# Nanobody substitutions against a Hymenobacter lipocalin-like protein

Target, a lipocalin-like protein from Hymenobacter (possibly one domain): MKRTSLLPVLLGLAAGLSSCEKNEELPENIQWLTAKNWRMSANVTTFVYATGNARRDVDNYSVSPACDLDDFWQFAPDHALRIDEGASKCEAAAPQVNLAQWQLDAANHTLSVIGSSVRTYELLELTASTLKFKQDNGLSPLDGAPYYTTYTFTSF

Starting nanobody, numbered sequentially along the chain: DVQLVESGGGLVQPGGSLRLSCAYSGSISSIRYMDWYRQAPGKERELVAGINRNIDTYADSTNYADSVKGRFTISRDSAKNTVYLQMNSLKPEDTAVYYCNAIAYKNRELYFYWGQGTQVTVSS

Co-folded model of the target and the binder:
């Protein structure tokens, strides 16, 4: 049995110090990313079957419990990432906030989330209202063909 | 964990029919999707048919490999925790080991489960 993680489980790492940034104009995409909260609004795994040009999109969002769907992310300009459990927690003992870090590469092709492990995603879309990124899951244990998961977050 | 047990395979003449069954048990509330795969000697494992519940319509959604479309039908009996593959108009090229597979989603992760397989042989 092969386990595939769709989102990282993060242990909190204390963000140390905040510092004032000097007179730098933030790129517009960074302004959008850091201005608002973000909540997942879609989670789709795509299987690209090895034969027949068949494709199946599997909707993970509609089967997720409400306590996962009220989570939200906050990206800070200093690259801190807060992953907040929202109004309800699936596990009462879990921390309300998990701390990580985020990075965009220089060409804005990848988003990395850095916690207890590093997850790197292909950035598909970033606007003031939409953040969409793709996780390459590698080769499917079903038939050895590629499969991937596309996440959509909506700002609020 | 999820356990899957296939049955119903056998030897059949071309043009004949068989019905495969896959009984599923264990942590079944986590099962989201169930498929039939097959593997002929010397070939890669391939999808034959799949079934999942369309959340918007509450009806099961099915898909088929081109090579079996119109001849094979996948169905589910939730009261019996069983998925079926009705195979009609069988051809020698349908000869393979047929595997039931389940895709489960829990704790934000996908899990994949396989049965042991059941042999289907189409020969005169």
């Amino acid at each position: 049995m092969k386990r595939t993680s769709l989102l990282p489980v993060l242990l909190g790492l204390a963000a140390g110090l905040s510092s004032c940034e000097k007179n730098e104009e933030l790129p517009e995409n960074i302004q959008w990313l850091t201005a608002k909260n973000w909540r997942m609004s879609a989670n789709v795994t795509t299987f690209v079957y090895a034969t027949g040009n068949a494709r199946r999109d599997v909707d993970n969002y509609s089967v997720s419990p409400a306590c996962d769907l009220d989570d939200f992310w906050q990206f800070a300009p200093d690259h801190a990432l807060r992953i907040d459990e929202g109004a309800s927690k699936c596990e009462a003992a879990a921390p309300q906030v998990n701390l990580a870090q985020w990075q965009l590469d220089a060409a804005n092709h990848t988003l990395s989330v850095i916690g207890s492990s590093v997850r790197t995603y292909e950035l598909l879309e970033l606007t003031a209202s939409t953040l969409k990124f793709k996780q390459d899951n590698g080769l499917s244990p079903l038939d050895g063909a590629p499969y991937y998961t596309t996440y959509t977050f909506t700002s609020f | 964990d999820v356990q899957l047990v296939e049955s119903g395979g056998g030897l059949v003449q071309p043009g004949g029919s068989l019905r495969l069954s896959c009984a599923y048990s264990g942590s079944i509330s986590s099962i989201r999707y169930m498929d039939w795969y097959r593997q002929a000697p010397g070939k890669e494992r391939e999808l034959v048919a799949g079934i999942n519940r369309n959340i918007d319509t509450y009806a099961d959604s099915t898909n088929y490999a081109d090579s079996v479309k119109g001849r094979f039908t996948i169905s589910r009996d939730s009261a019996k925790n069983t998925v079926y593959l009705q195979m009609n108009s069988l051809k020698p090229e349908d000869t393979a080991v047929y595997y039931c597979n389940a895709i489960a989603y829990k704790n934000r992760e996908l899990y994949f489960y396989w049965g042991q397989g059941t042999q289907v042989t189409v020969s005169s």

Every structure and binding outcome here is a computational prediction, not a measurement.

## R to L at position 32, R to K at position 108

Of the starting design and this variant, the better predicted binder is the variant. In CDR1, R32 rests only on target V63, whereas L32 also reaches V58, D59 and N60, plausibly because leucine suits the two valines. In CDR3, K108 keeps the packing on target D68 and the salt bridge to D71, but loses the bridge to D68. Framework R45 gains hydrogen bonds to the target backbone at P141 and L142. Both substitutions carry forward, their contributions unseparated.

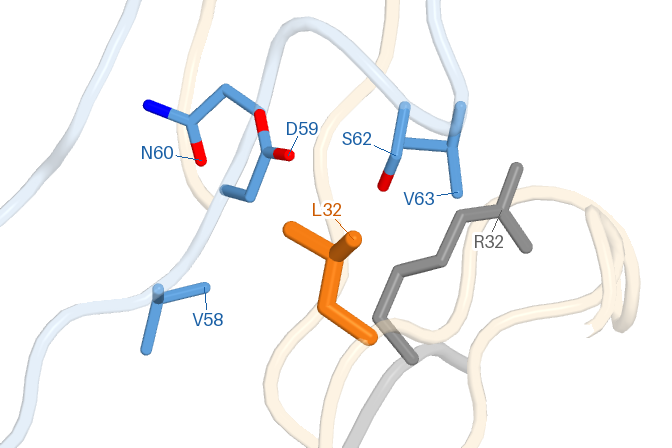
R to L at binder position 32 near target V58, N60 and V63, with the old side chain gray, the new orange and target residues blue. The close-ups each come from a single predicted structure, whose polar contacts are dashed; a bond that most other predictions lack is treated as absent in the text.

## D to P at position 56, F to P at position 112

The variant shows greatly reduced predicted binding, with no reliable pose. Binder D56 in CDR2 has no lasting contact, but F112 in CDR3 lies against target F47, P141, L142 and Y147. Proline probably cannot fill that hydrophobic patch, and either proline could distort its loop.

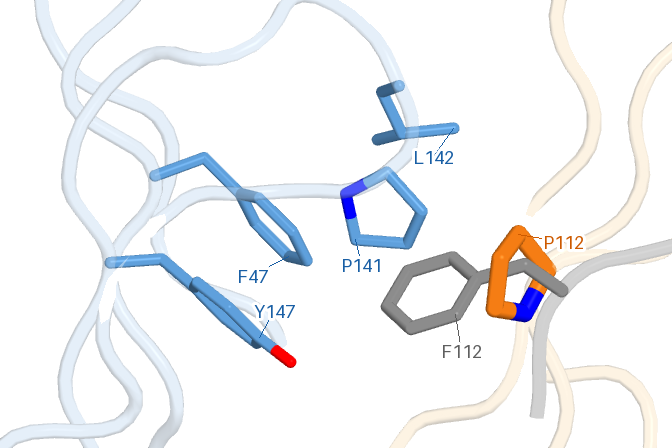
F to P at binder position 112, laid onto the earlier pose, with target F47, P141, L142 and Y147.

## S to G at position 30, L to I at position 110

Modeling suggests that the binder roughly retains its affinity. CDR1 position 30 only grazes target V63 either way, and CDR3 I110 sits on target T45 as its isomer leucine does. Neither substitution is adopted here.

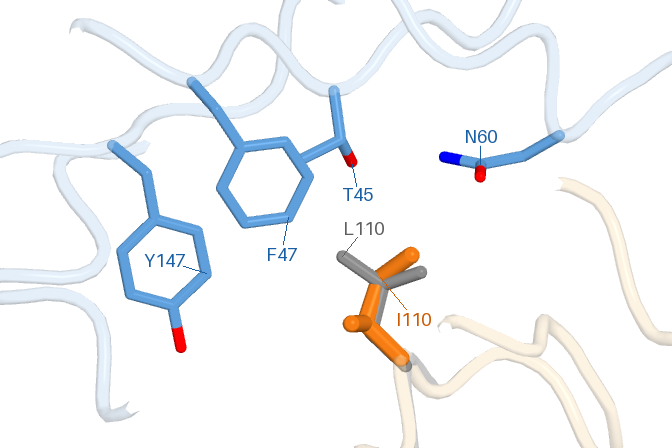
L to I at binder position 110, with target T45, F47 and Y147.

## D to Y at position 35, N to E at position 54

Compared with the best design so far, these substitutions are predicted to reduce affinity sharply, leaving no dependable pose. Binder D35 in CDR1 forms a salt bridge with target R56, which a bulky, neutral tyrosine cannot replace. That is the likelier cause, since N54 in CDR2 holds no stable contact.

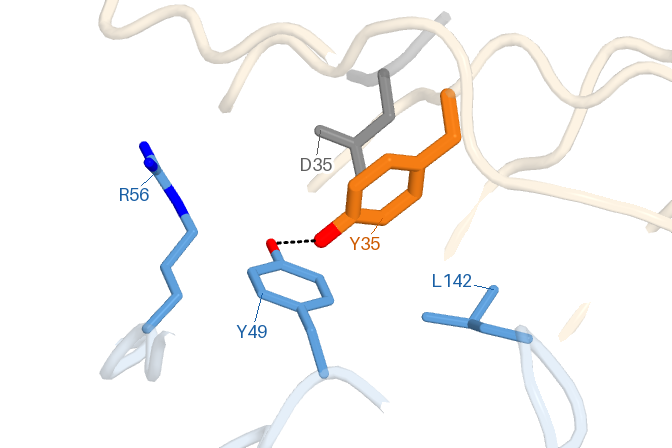
D to Y at binder position 35, with target Y49, R56 and L142.

## I to F at position 103, Y to G at position 105

With these CDR3 substitutions, the modeled interaction is severely undermined and its pose uncertain. Binder I103 contacts target F47 and L142, where a ring may not fit. Binder Y105 hydrogen-bonds to target N43 and covers N60 and V63, and glycine leaves no side chain for either job.

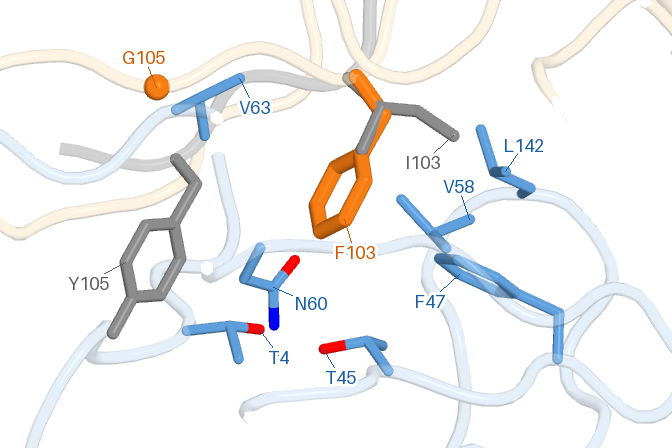
I to F at binder position 103 and Y to G at 105, with target F47, N60, V63 and L142.

## I to W at position 103, L to I at position 110

The best design so far is a far better predicted binder than this variant, which has no trustworthy pose. Binder I110 was tolerated earlier against target T45, so suspicion falls on W103, possibly too large for the space beside target F47 and L142.

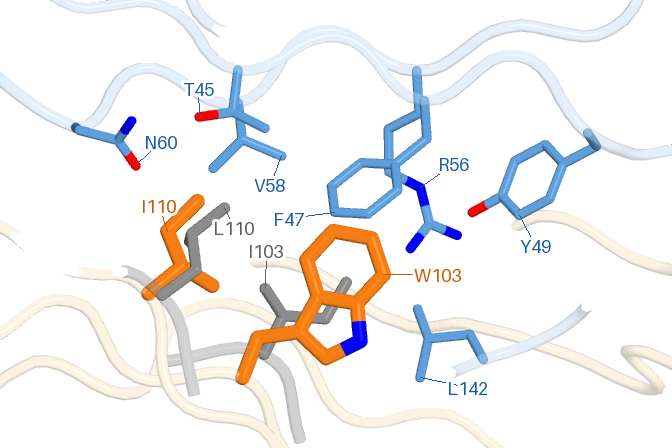
I to W at binder position 103 and L to I at 110, with target T45, F47 and L142.

## S to G at position 30, Y to W at position 105

The variant shows improved predicted binding. Binder W105 keeps tyrosine's contacts with target N60 and V63, packs against N43 instead of hydrogen-bonding to it, and adds a hydrogen bond to S64. The indole offers a broader face while retaining a donor. G30 still just brushes target V63 and made little difference in an earlier pairing, so tryptophan is the likelier contributor. Both carry forward.

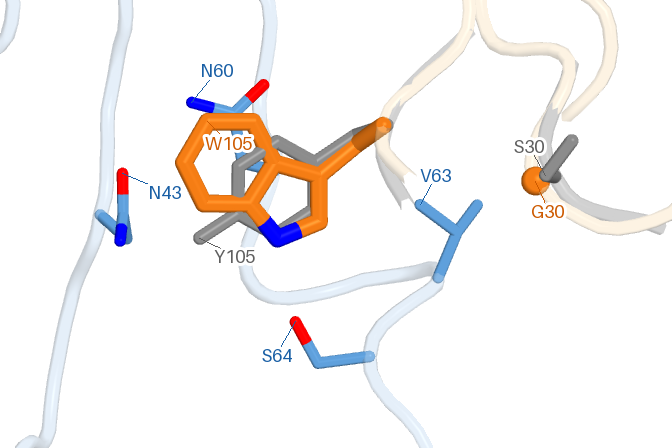
Y to W at binder position 105 and S to G at 30, with target N43, N60, V63 and S64.

## N to V at position 54, Y to D at position 58, A to L at position 104

Modeling suggests that the binder loses affinity. Binder position 54 skims target S62 and V63 with either residue, while positions 58 (CDR2) and 104 (CDR3) make no lasting contact before or after. Binder R45 loses its hydrogen bond to target L142, but the substituted residues' own contacts do not explain the decline.

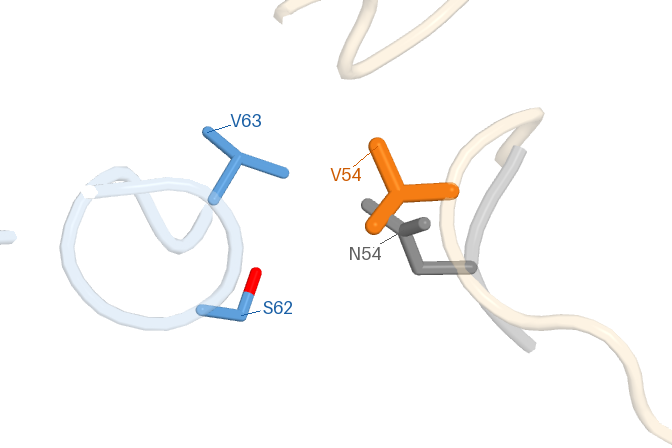
N to V at binder position 54, with target S62 and V63.

## D to E at position 56, Y to R at position 111

These substitutions are predicted to roughly preserve affinity and are not kept. Neither binder position, in CDR2 and CDR3 respectively, engages the target steadily with either residue. Framework N63 gains a hydrogen bond to target R56, while binder R45 again loses its bond to L142, so that loss need not be costly.

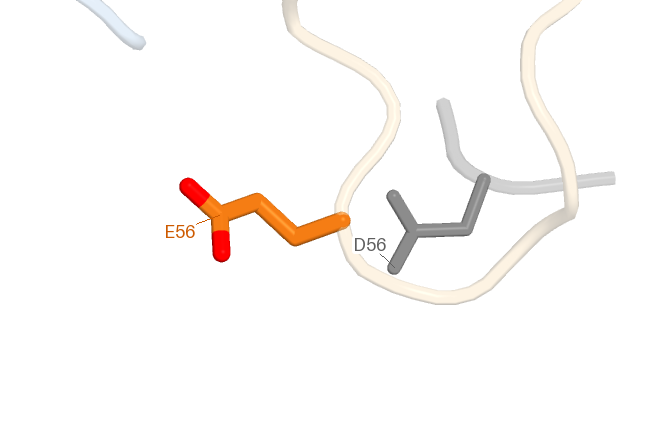
D to E at binder position 56, with the old binder laid onto the new pose and no target residue close enough to draw.

## I to L at position 31, R to Q at position 53, N to R at position 107

With these substitutions, the modeled interaction is reinforced, and all three carry forward. CDR1 position 31 remains at the fringe of target V63, and positions 53 (CDR2) and 107 (CDR3) have no persistent contact before or after. Binder L32 even loses touch with target N60, so the contacts leave the gain unexplained.

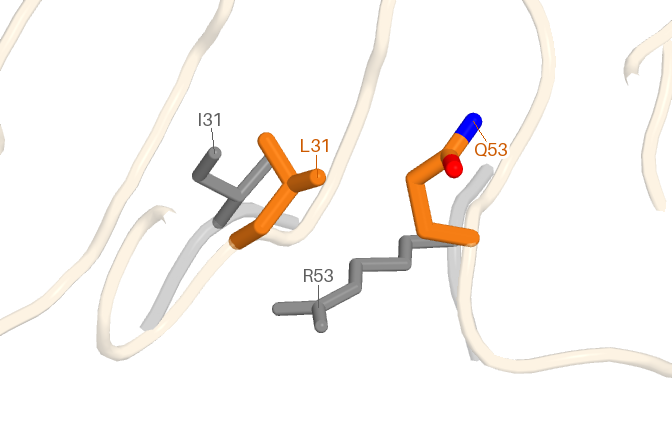
I to L at binder position 31 and R to Q at 53, with no target residue close enough to draw.

## W to Q at position 105, F to I at position 112

Of the two, the best design so far is by far the better predicted binder, and the variant cannot be placed reliably. Both substitutions remove a binder ring: W105 over target N43, N60 and V63, and F112 within the patch around target F47. The smaller replacements probably cover too little surface, though either could be responsible.

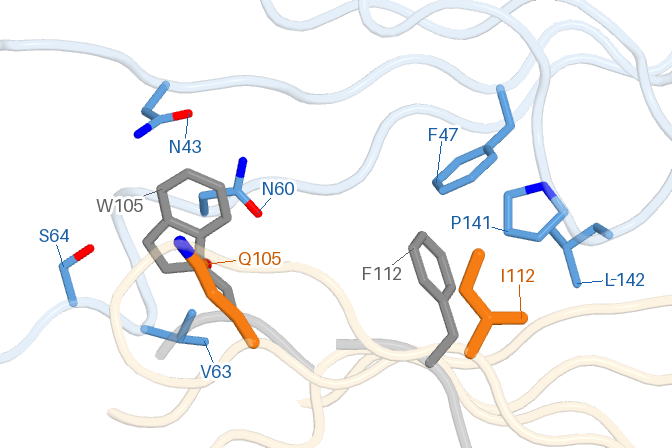
W to Q at binder position 105 and F to I at 112, with target N43, F47, V63 and L142.

## G to N at position 30, L to F at position 32, I to L at position 103

The variant shows much weaker predicted binding. Binder N30 loses glycine's faint touch on target V63, F32 keeps V63 but gives up V58, and L103 meets target F47 as isoleucine does. Binder Y33 and N52 gain hydrogen bonds to the target's D59 backbone and R56 respectively, and binder I55 meets target S62. A poorer fit at 32 or 103 is possible, but the contacts hardly explain so large a drop.

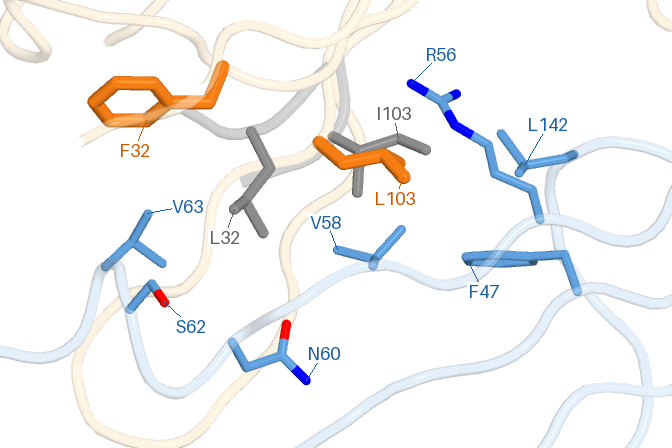
I to L at binder position 103 and L to F at 32, with target F47, V58 and V63.

## G to L at position 30, W to Y at position 105, F to L at position 112

Modeling suggests that the binder loses much of its affinity, and no pose is convincing. Tyrosine at 105 supported a pose in earlier designs, so reverting is unlikely to be the whole cause. Binder L112 removes the ring facing target F47 and Y147, while L30 adds bulk near target V63.

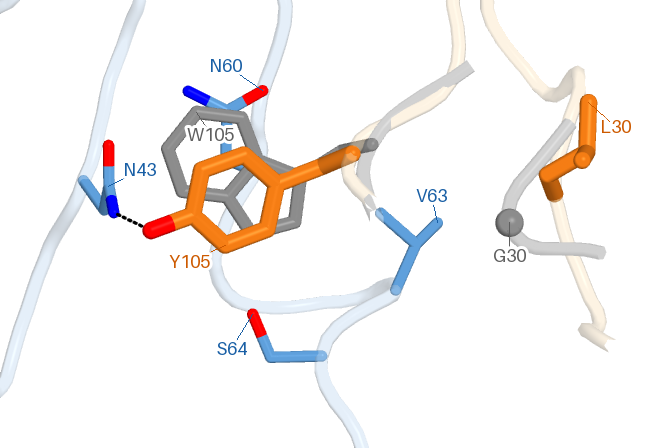
W to Y at binder position 105 and G to L at 30, with target N43, N60, V63 and S64.

## Y to W at position 33, F to V at position 112

These substitutions are predicted to reduce affinity greatly, leaving the pose unresolved. Binder Y33 in CDR1 lies on target R56 and V58, where tryptophan may be crowded. Binder V112 is probably too short to span the patch that phenylalanine covers.

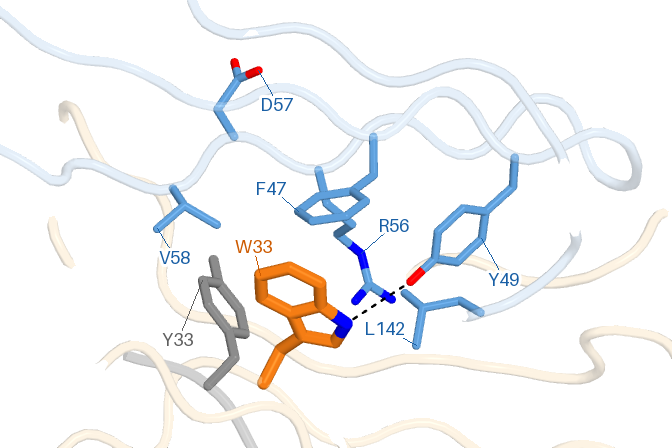
Y to W at binder position 33, with target F47, R56 and V58.

## I to V at position 103, L to I at position 110

With these substitutions, the modeled interaction is undermined. Binder V103 touches target L142 instead of F47, which binder Y33 now meets. I110 keeps target T45 and adds Y147, while binder R45 loses its bond to L142. Since I110 was tolerated earlier, the shorter side chain at 103 is the likelier cause.

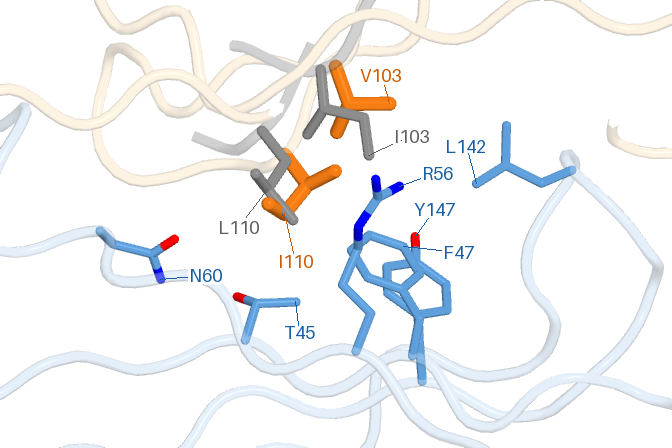
L to I at binder position 110 and I to V at 103, with target T45, F47, L142 and Y147.

## The best design and what the target wants

The best design overall carries G30, L31, L32, Q53, W105, R107 and K108. It is predicted to bind far better than the start, with a confidently modeled interface.

Its sequence: DVQLVESGGGLVQPGGSLRLSCAYSGSISGLLYMDWYRQAPGKERELVAGINQNIDTYADSTNYADSVKGRFTISRDSAKNTVYLQMNSLKPEDTAVYYCNAIAWKRKELYFYWGQGTQVTVSS

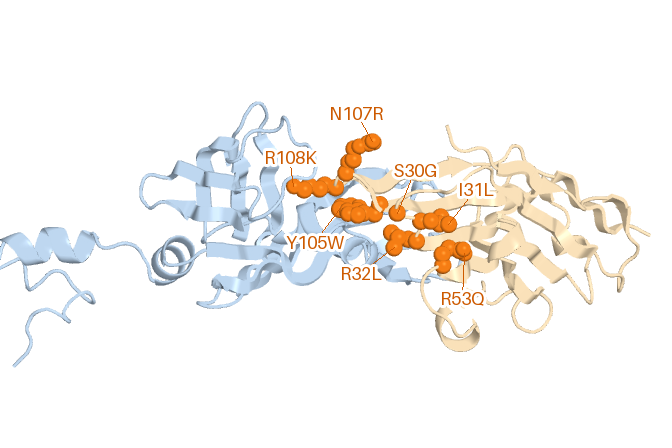
The final complex, with the target pale blue, the binder pale orange and side chains that differ from the start as orange spheres.

The predictions favor hydrophobic cover for target F47, P141, L142 and Y147, supplied by binder F112 and I103, with framework Y37 and W114 on L142 and R45 bonding to that loop's backbone. Binder Y37 and L47 also cover target Y49. Around target V58 and V63, they favor leucine at 32, tyrosine at 33 and tryptophan at 105, which also bonds to target S64. Charges pair binder D35 with target R56 and binder K108 with target D71. Position 110 appears to accept leucine or isoleucine against target T45.

The predictions argue against replacing F112 with smaller nonaromatic residues, changing the size or shape of I103, removing the ring at 105, or giving up the acid at 35. Each was tested only alongside other substitutions, so these cautions are inferences.